# Nanobody swaps against a DUF1993 domain-containing protein

A glutamine at the end of a helix marked this site on the target, a DUF1993 domain-containing protein. Beyond it ran a loop carrying a methionine and a proline, and alongside lay the alanine-rich end of another helix. The binder was a nanobody (VHH). None of the designs was made or assayed, so all structures and binding effects here are predictions.

Target sequence: MTISLYDLSVPTFLQTSRAIGNVLDRAVQYCGEAGANPDDFVEVRLFDDMAPFHFQIEALKNHSVWGLKTVKTGAFTPPPLVGPMPFSDLQAIVRQAIADLEALTPDEVNSWSGKDLEIDVFRPLDPANASTSKWGPQRLAFTPETYLLTYSLPNFYFHVVTAYNILRAQGMPIGKGDYEGTLRSKPA

Starting nanobody: EVQLVESGGGVVQPGGSLRLSCAASGFTLSSSILYWYRQAAGIERELIASIFALGITGYVDSVKGRFTISRDNSENTMYLQMNSLRAEDTGLYYCAAKEYTFTPNSVESKKYWGQGTLVTVSS

The two are predicted to dock like this:
């Protein structure tokens, strides 16, 4: 009756990763219908000081797949950011994130539960003045559950919904239901 | 009532220019993807240009570099600047817009067309 470490994380990341994968596929379809090049969206920003679309998609994988690898290993070591790339490569990042998440089993992930972890996370160095503070590594104590719920999931959702909003702001006919994806509801 | 009204068509020599306008009423263009189509005699309408809400554009190869789509949201109008016109650009030019309605369960769409404006390119 309790939610396991696997159930709070892997299917939660999968739901939204599959949803944004479908949103990216539809964006390509709308570009085709409009005679537009999907690559023109790769460097679009929702606001001038926010990261561009390609960063939002790389962050999806870094906070989902690499969030789980972080609680497994105790260190956050994702690959370096690639930067601007063709839109088709961004679609491939999402597909690879889904495949990596699908490869995790409940037995393995649940075996990580209850660990004491110290993890370097990137945070404002002066949290009392977060809006003007420099950011840097801060070593914080977590369990796998608190790391995923309080750091990985909020960052994952932030970047995925930002990618969604970049496309929506251009007038693409996507809605909140496309972001939600398939709910994990009980059978009727 | 939603209406799209094209204007600016006419007769022009090869190499000339025209600017088409599409004014909307009963519908706000600012958040929509907007389209220009053309129809030559005896063939189906073809998409030639599009513009997304914040200015990303699309063009078919036959008009790239010669035609420019733009929008003026304060006038609820879009434009097509046509330069270096050729005989094969002759046809009836239509603007189109899709209106999307989001409900909790679906996205519905309705497409609106203007009546067209004739462009004739002849020497």
């Amino acid at each position: 009756m309790t939610i396991s470490l696997y159930d709070l994380s892997v299917p939660t990341f999968l739901q939204t990763s599959r949803a944004i994968g479908n949103v990216l596929d539809r964006a390509v379809q709308y570009c085709g219908e409009a005679g537009a090049n999907p690559d023109d969206f790769v460097e679009v920003r929702l606001f001038d000081d926010m990261a561009p679309f390609h960063f939002q998609i790389e962050a999806l994988k870094n906070h989902s797949v690499w969030g789980l690898k972080t609680v497994k290993t105790g260190a956050f070591t994702p690959p370096p950011l690639v930067g601007p790339m063709p839109f088709s490569d961004l679609q491939a990042i999402v597909r690879q994130a889904i495949a990596d998440l699908e490869a995790l089993t409940p037995d393995e992930v649940n075996s990580w539960s209850g660990k004491d972890l110290e993890i370097d996370v990137f945070r404002p160095l002066d949290p009392a003045n977060a809006s003007t503070s420099k950011w840097g590594p801060q070593r914080l104590a977590f369990t796998p559950e608190t790391y995923l719920l309080t750091y990985s999931l909020p960052n994952f959702y932030f970047h995925v919904v930002t990618a969604y909003n970049i496309l929506r702001a251009q007038g693409m006919p996507i809605g909140k239901g496309d972001y939600e994806g398939t709910l994990r509801s009980k059978p009727a | 009532e939603v209406q799209l009204v094209e204007s600016g068509g006419g007769v022009v020599q090869p190499g000339g220019s025209l600017r088409l306008s599409c004014a909307a009423s009963g519908f706000t263009l600012s958040s929509s993807i907007l389209y220009w189509y053309r129809q030559a005699a005896g063939i189906e309408r073809e998409l030639i240009a599009s513009i997304f809400a914040l200015g990303i554009t699309g063009y078919v190869d036959s008009v790239k570099g010669r035609f420019t789509i733009s929008r003026d949201n304060s006038e609820n109008t879009m434009y097509l600047q046509m330069n270096s016109l050729r005989a094969e650009d002759t046809g009836l030019y239509y603007c189109a817009a899709k209106e999307y309605t989001f409900t909790p369960n679906s996205v519905e769409s309705k497409k609106y067309w203007g009546q067209g404006t004739l462009v004739t390119v002849s020497s």

Numbering is sequential along each chain and follows no antibody scheme. In the starting model, the nanobody's CDR2 loop surrounded the glutamine, Q170, with F52, A53, L54 and I56. Nanobody Y35, L47 and S50 met target A34, while CDR3 lay over target P173. Each variant was built on the current lead, the best design up to that point, and compared with it. Swapped residues always belong to the nanobody.

1. L54I and G55Y changed neighbours in CDR2. L54 had rested against target A169 and Q170, with a hydrogen bond from its backbone to Q170, which G55 only grazed. The pair brought a large predicted loss, and the starting design remained the lead. The variant could not be placed reliably on the target. Isoleucine branches close to the backbone and tyrosine lacks glycine's flexibility, so either may have strained the turn.

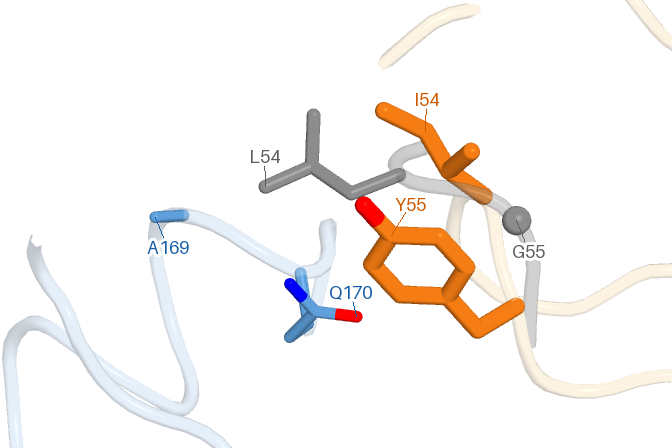
L54I and G55Y are shown beside target A169 and Q170, with old side chains in gray, new ones in orange and target residues in blue. Dashes in these pictures mark polar contacts in a single prediction; the discussion ignores those that don't recur across predictions.

2. L54R in CDR2 was paired with Y100K in CDR3. The leucine had lain against target A169 and Q170, and the tyrosine against target P173. This was predicted to be beneficial, and both swaps were carried forward. R54 kept the leucine's packing and traded the hydrogen bond with Q170 for one to the backbone of target L46. K100 stretched along target R168, P173, I174 and G175, despite sharing the arginine's positive charge. Elsewhere, nanobody K98 gained a salt bridge to target E33, F52 reached target C31 and S109 met target P173, while nanobody I56 and F102 gave up some packing. The long, flexible side chains may have let the loops settle better, though neither swap could be credited alone.

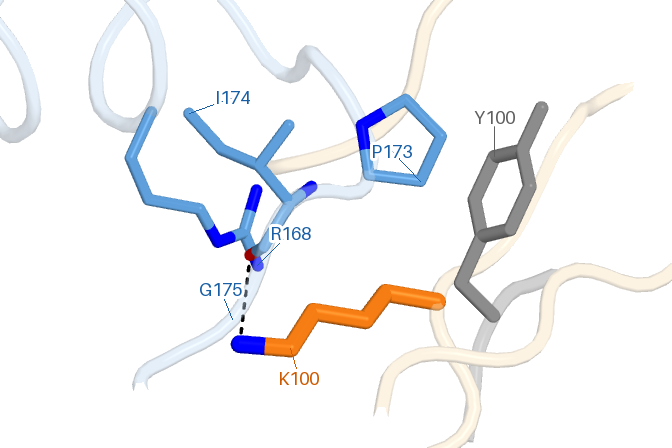
Y100K is shown with target R168, P173, I174 and G175.

3. T57M and G58E altered the far end of CDR2, where T57 had brushed target A36 and G58 had skimmed target A34, G35 and A36. They were predicted to be strongly deleterious. No dependable model of the complex emerged. One possibility is that glutamate, long and charged, fitted poorly so near the target's backbone, although the methionine could also have contributed.

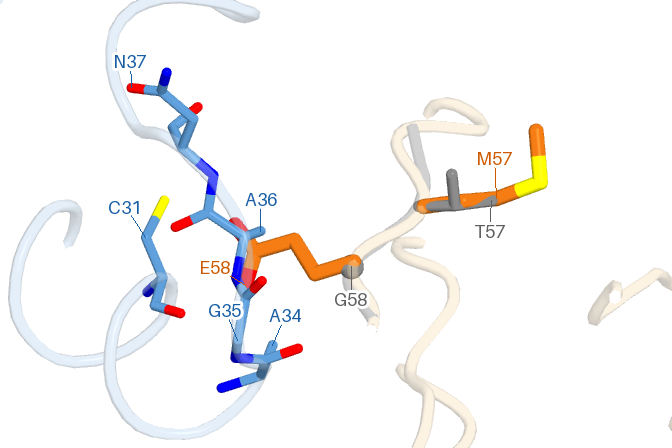
T57M and G58E are overlaid on the earlier design's pose, near target A34, G35, A36 and N37.

4. I33Y in CDR1 came with V107I in CDR3. I33 had sat against target G171 and M172, and V107 against target D178. A large predicted loss followed, with the nanobody's position left uncertain. Tyrosine was much the bigger change and may have crowded the target loop, but its effect was not separated from that of V107I.

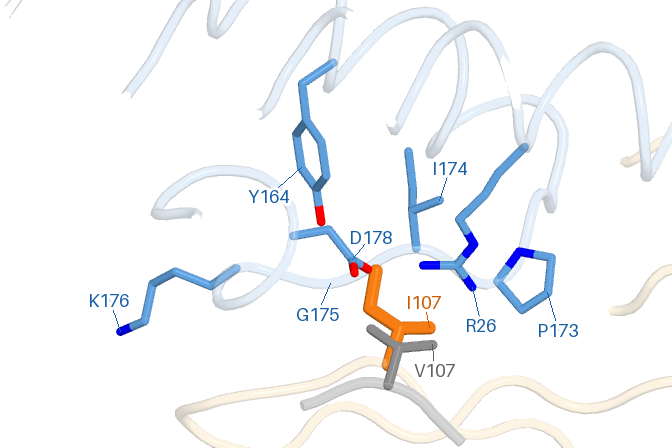
V107I is overlaid on the earlier design's pose, with target residues including P173, G175, K176 and D178.

5. F52K replaced the CDR2 phenylalanine that had nestled among target C31, A34, A36, F41, Q170 and M172. On its own, this swap was predicted to be strongly deleterious. Modelling gave no trustworthy arrangement of the two proteins. The pocket was largely nonpolar, so lysine probably lost the ring's broad packing while bringing a charge into surroundings unable to compensate for it.

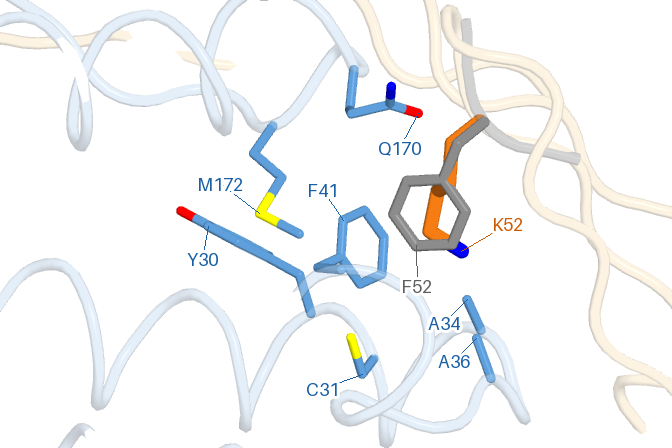
F52K is overlaid on the earlier design's pose, among target C31, A34, A36, F41, Q170 and M172.

6. F52Y added a hydroxyl to the ring in that pocket, and G55T put a branched side chain on the CDR2 glycine that had grazed target Q170. The result was a large predicted loss. New contacts could not be read with confidence. The hydroxyl may have lacked room or a hydrogen-bond partner, or threonine may have distorted a turn suited to glycine.

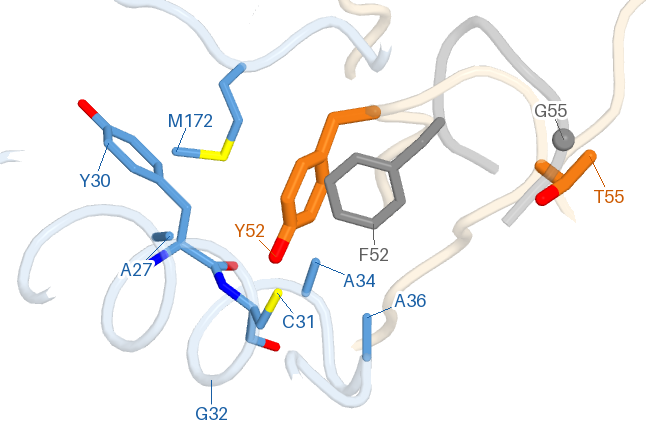
F52Y and G55T appear with target residues including Y30, C31, A34, A36 and M172.

7. I33H in CDR1 was combined with S50Y in CDR2. I33 had covered target G171 and M172, while S50 had touched target A34 and hydrogen-bonded to its backbone. The combination was predicted to be highly deleterious, and it yielded no reliable complex. Tyrosine's hydroxyl sits much farther out than serine's and probably could not make the same bond. Histidine may also have been a poor substitute at a nonpolar contact.

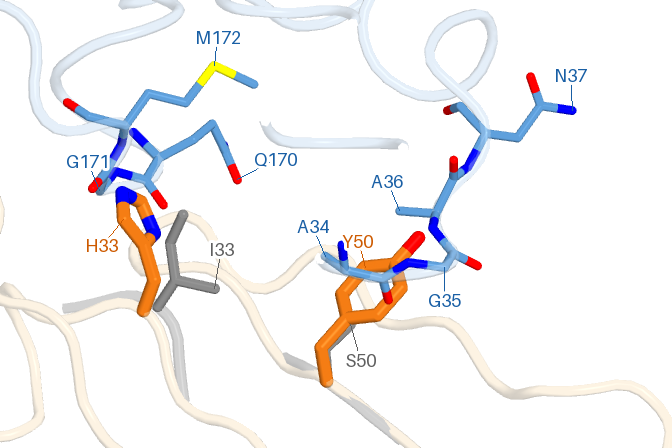
I33H and S50Y are overlaid on the earlier design's pose, near target A34, G35, G171 and M172.

8. P104E changed a CDR3 proline that had made only glancing contact with target K176 and G177. The swap was predicted to be neutral and was not kept. E104 formed no lasting contact with the target, even with the oppositely charged K176. This position seemed to lie at the fringe of the interface, where glutamate could stay in water.

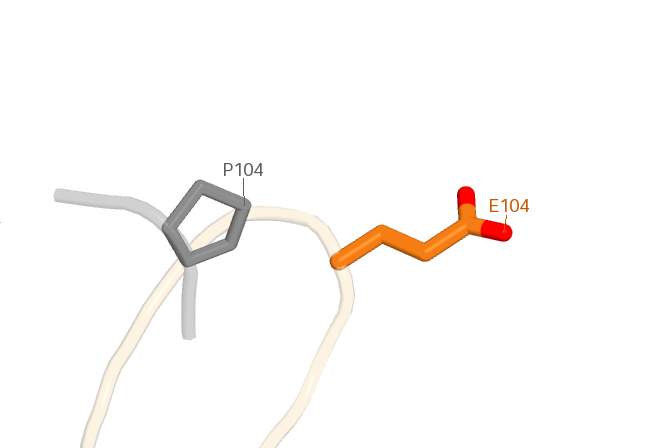
P104E is shown with the earlier nanobody overlaid on the variant's pose.

9. A53W enlarged the CDR2 alanine that had lain against target Q170 and shared a backbone-to-backbone hydrogen bond with it. The predicted loss was large. No convincing placement was found for the variant. Such a bond needs the two main chains close together, and tryptophan's bulk plausibly disturbed the fit around it.

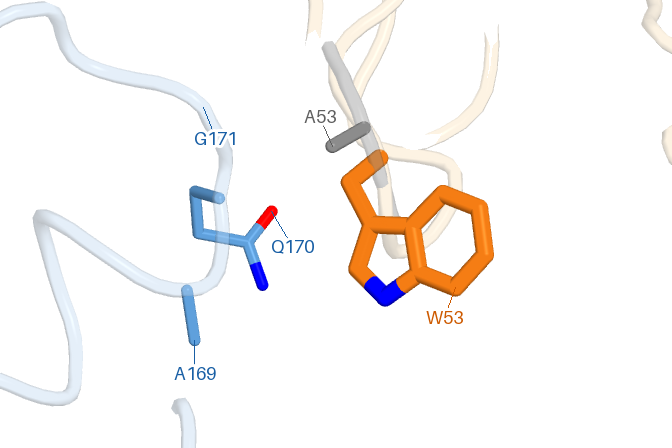
A53W is shown beside target A169, Q170 and G171.

10. F52L in CDR2 was joined by S109G in CDR3. F52 had occupied the pocket lined by target C31, F41 and M172, and S109 had touched target P173. Together they were predicted to be strongly deleterious, and the binding geometry was unresolved. Leucine is nonpolar but may not have filled the space as a flat ring did. Glycine could also have loosened CDR3.

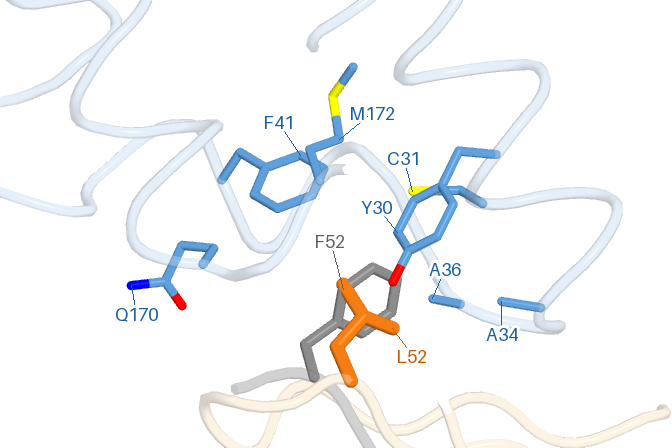
F52L appears among target Y30, C31, A34, A36, F41, Q170 and M172.

11. I56L in CDR2 accompanied K98W in CDR3. I56 had leaned on target D40 and F41, while K98 had formed a salt bridge with target E33 and touched P173. This variant gave a predicted loss. L56 kept the isoleucine's partners, and W98 lay against target Y30 and P173 without the salt bridge. Nanobody K100 left P173, and the backbone of nanobody S31 gained a hydrogen bond to target R168. The added aromatic packing may not have repaid the lost charge pair.

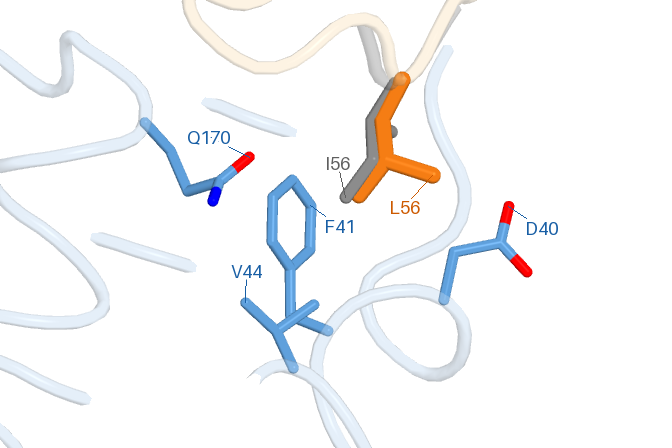
I56L is shown with target D40, F41, V44 and Q170.

12. S50L replaced the CDR2 serine that had sat against target A34 and bonded to its backbone. That swap alone caused a large predicted loss. The nanobody no longer had a well-defined position on the target. Leucine is bulkier and has no hydroxyl, which suggested that this spot depended on small size, a short-reach hydrogen bond, or both.

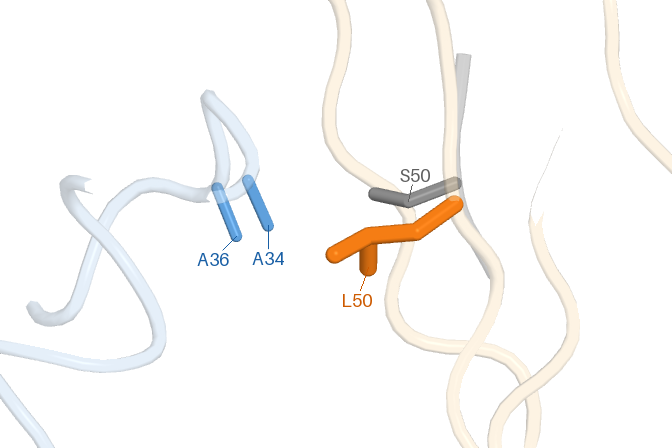
S50L is shown next to target A34 and A36.

13. A53V and T57S were both in CDR2. A53 had held target Q170 through packing and a main-chain hydrogen bond, and T57 had lightly touched target A36. The pair was predicted to be strongly deleterious. V53 kept the Q170 contacts and also reached target G171, while S57 had no steady partner. However, nanobody F52 lost target C31 and nanobody K100 lost target P173. Valine may have nudged the nanobody out of its seat, though these modest shifts did not fully explain so large an effect.

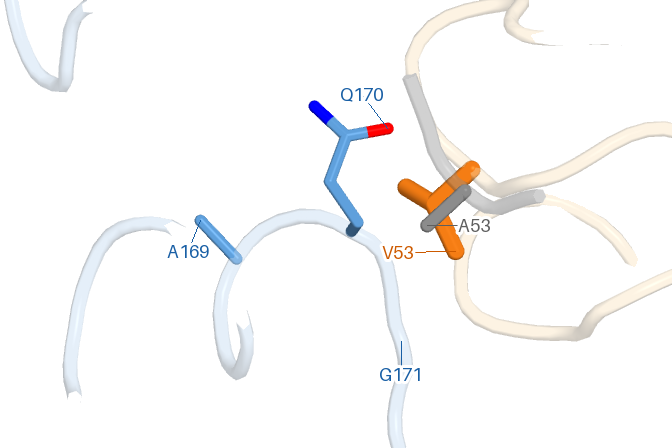
A53V appears beside target A169, Q170 and G171.

14. S50F in CDR2 was paired with K98Q in CDR3. The serine had bonded to the backbone of target A34, and the lysine had paired with target E33 and touched P173. A large predicted loss resulted, with no credible complex to inspect. Phenylalanine was probably too bulky at position 50, in line with tyrosine and leucine, and neutral glutamine could not have supplied a salt bridge.

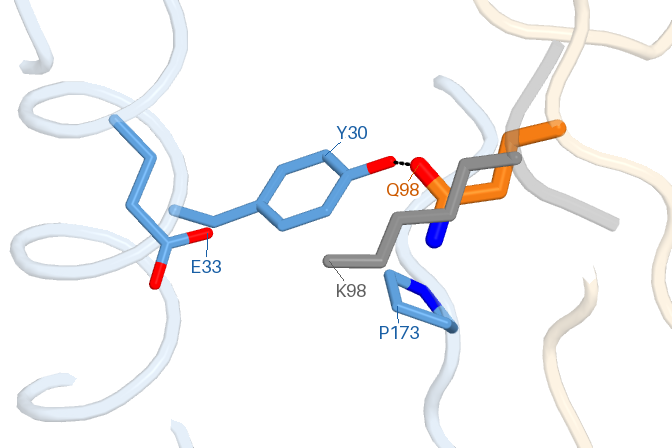
K98Q is shown with target Y30, E33 and P173.

15. S109A removed the hydroxyl from a CDR3 serine resting on target P173. It produced a predicted gain and joined L54R and Y100K in the current lead. A109 touched the same proline, so the contacts alone did not explain the difference. A plain methyl group may have suited the nonpolar ring better than a hydroxyl that had to shed water.

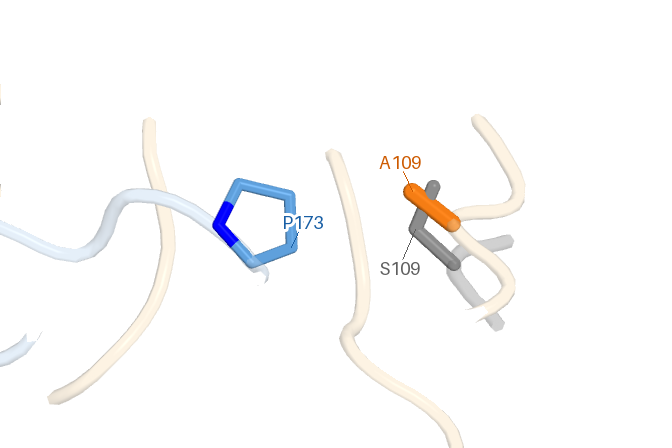
S109A is shown against target P173.

16. N105Y and K111Y put tyrosines into CDR3. N105 had made no persistent target contact, whereas K111 had formed a salt bridge with target E33 in the current lead. The variant was predicted to be deleterious and was not kept. Neither tyrosine engaged the target steadily. Loss of the salt bridge was the likeliest cause, although K111Y was not tried alone.

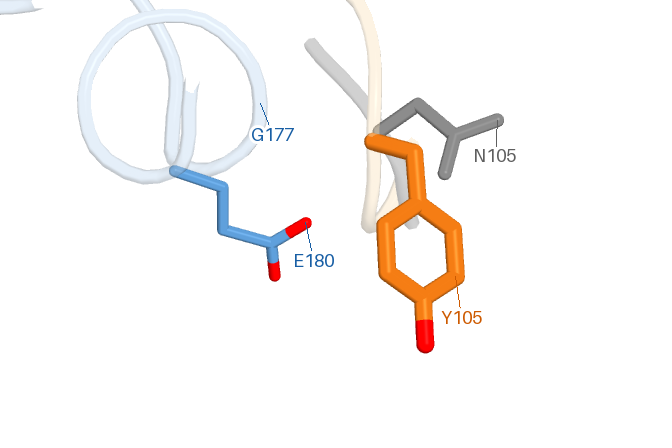
N105Y is shown near target G177 and E180, with the earlier nanobody overlaid on the variant's pose.

17. K100Y restored the starting residue in CDR3, alongside V107Y in the same loop. K100 had lain against target P173 and the like-charged R168 and bonded to the backbone of I174, while V107 had just reached target G175. The outcome was a large predicted loss. Y100 retained only P173, which Y107 also touched while hydrogen-bonding to its backbone. Nanobody K98 lost that proline, and nanobody R54 and I56 regained contacts with target Q170. The rings may have crowded P173, and removing the charge repulsion was apparently not enough to compensate.

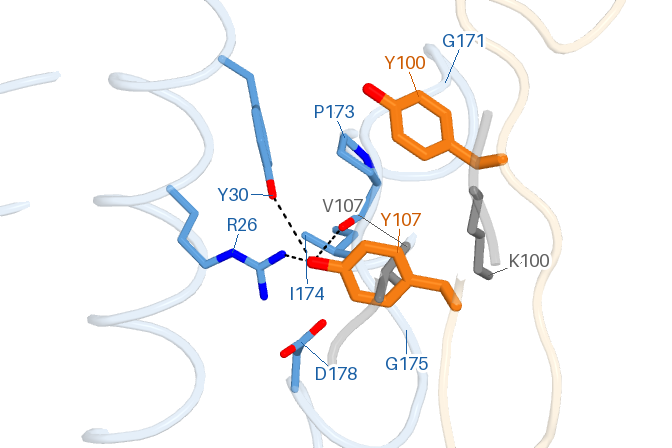
K100Y and V107Y appear with target residues including Y30, P173, I174 and G175.

18. S31T in CDR1 came with G58S in CDR2. S31 had been in faint contact with target R168 and G171, as had G58 with target A34, G35 and A36. The pair was predicted to be beneficial, and both swaps entered the lead. The backbone of T31 hydrogen-bonded to R168, and S58 bonded to the backbone of G35 while resting on A36. Nanobody K98 lost its contact with target P173. The new hydrogen bonds probably secured loosely held edges, though each swap's share was unknown.

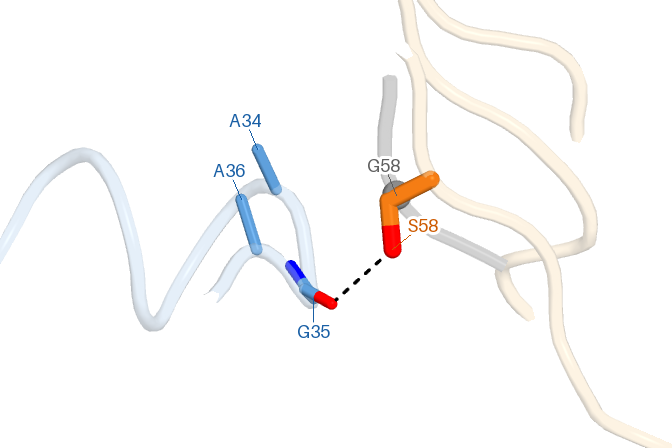
G58S is shown beside target A34, G35 and A36.

Variant 18 was the best design overall. It carried S31T, L54R, G58S, Y100K and S109A, with a large predicted gain over the start and a confidently modelled interface.

Final nanobody: EVQLVESGGGVVQPGGSLRLSCAASGFTLSTSILYWYRQAAGIERELIASIFARGITSYVDSVKGRFTISRDNSENTMYLQMNSLRAEDTGLYYCAAKEKTFTPNSVEAKKYWGQGTLVTVSS

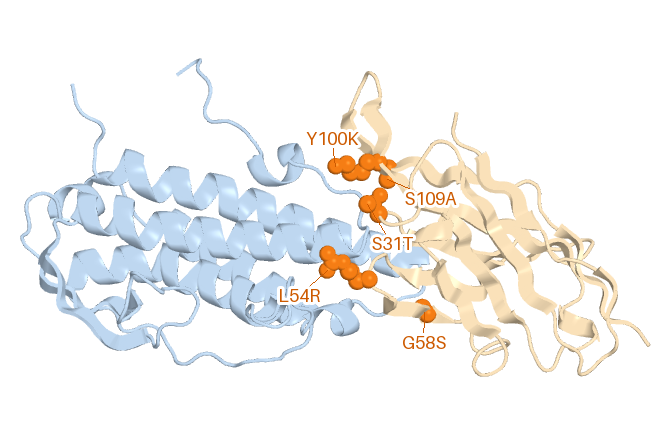
The whole final complex is shown with the target in pale blue, the nanobody in pale orange and the side chains that differ from the start as orange spheres.

Against this target, the predictions favored a close-fitting CDR2 built around a phenylalanine at nanobody position 52, seated among target C31, A34, A36, F41, Q170 and M172. Around it they favored small residues that could hydrogen-bond to the target's backbone: serine at 50 for A34, alanine at 53 for a main-chain bond with Q170, and serine at 58 for G35. Nanobody I33 and I56 supplied flanking packing, and the backbone of T31 reached target R168.

Toward the rim, the favored design had long, positively charged side chains. Nanobody K98 and K111 paired with target E33, while R54 lay along target A169 and Q170 and K100 met target P173. R54 and K100 arrived together, and the arginine's bond to target L46 was absent from the final model. Alanine was preferred to serine at position 109, against P173.

The clearest things to avoid, from single swaps, were lysine at 52, leucine at 50 and tryptophan at 53. Paired swaps also argued, less directly, against other replacements for F52, added bulk at 50, 53 or 55, rings at 33, and giving up either lysine facing target E33.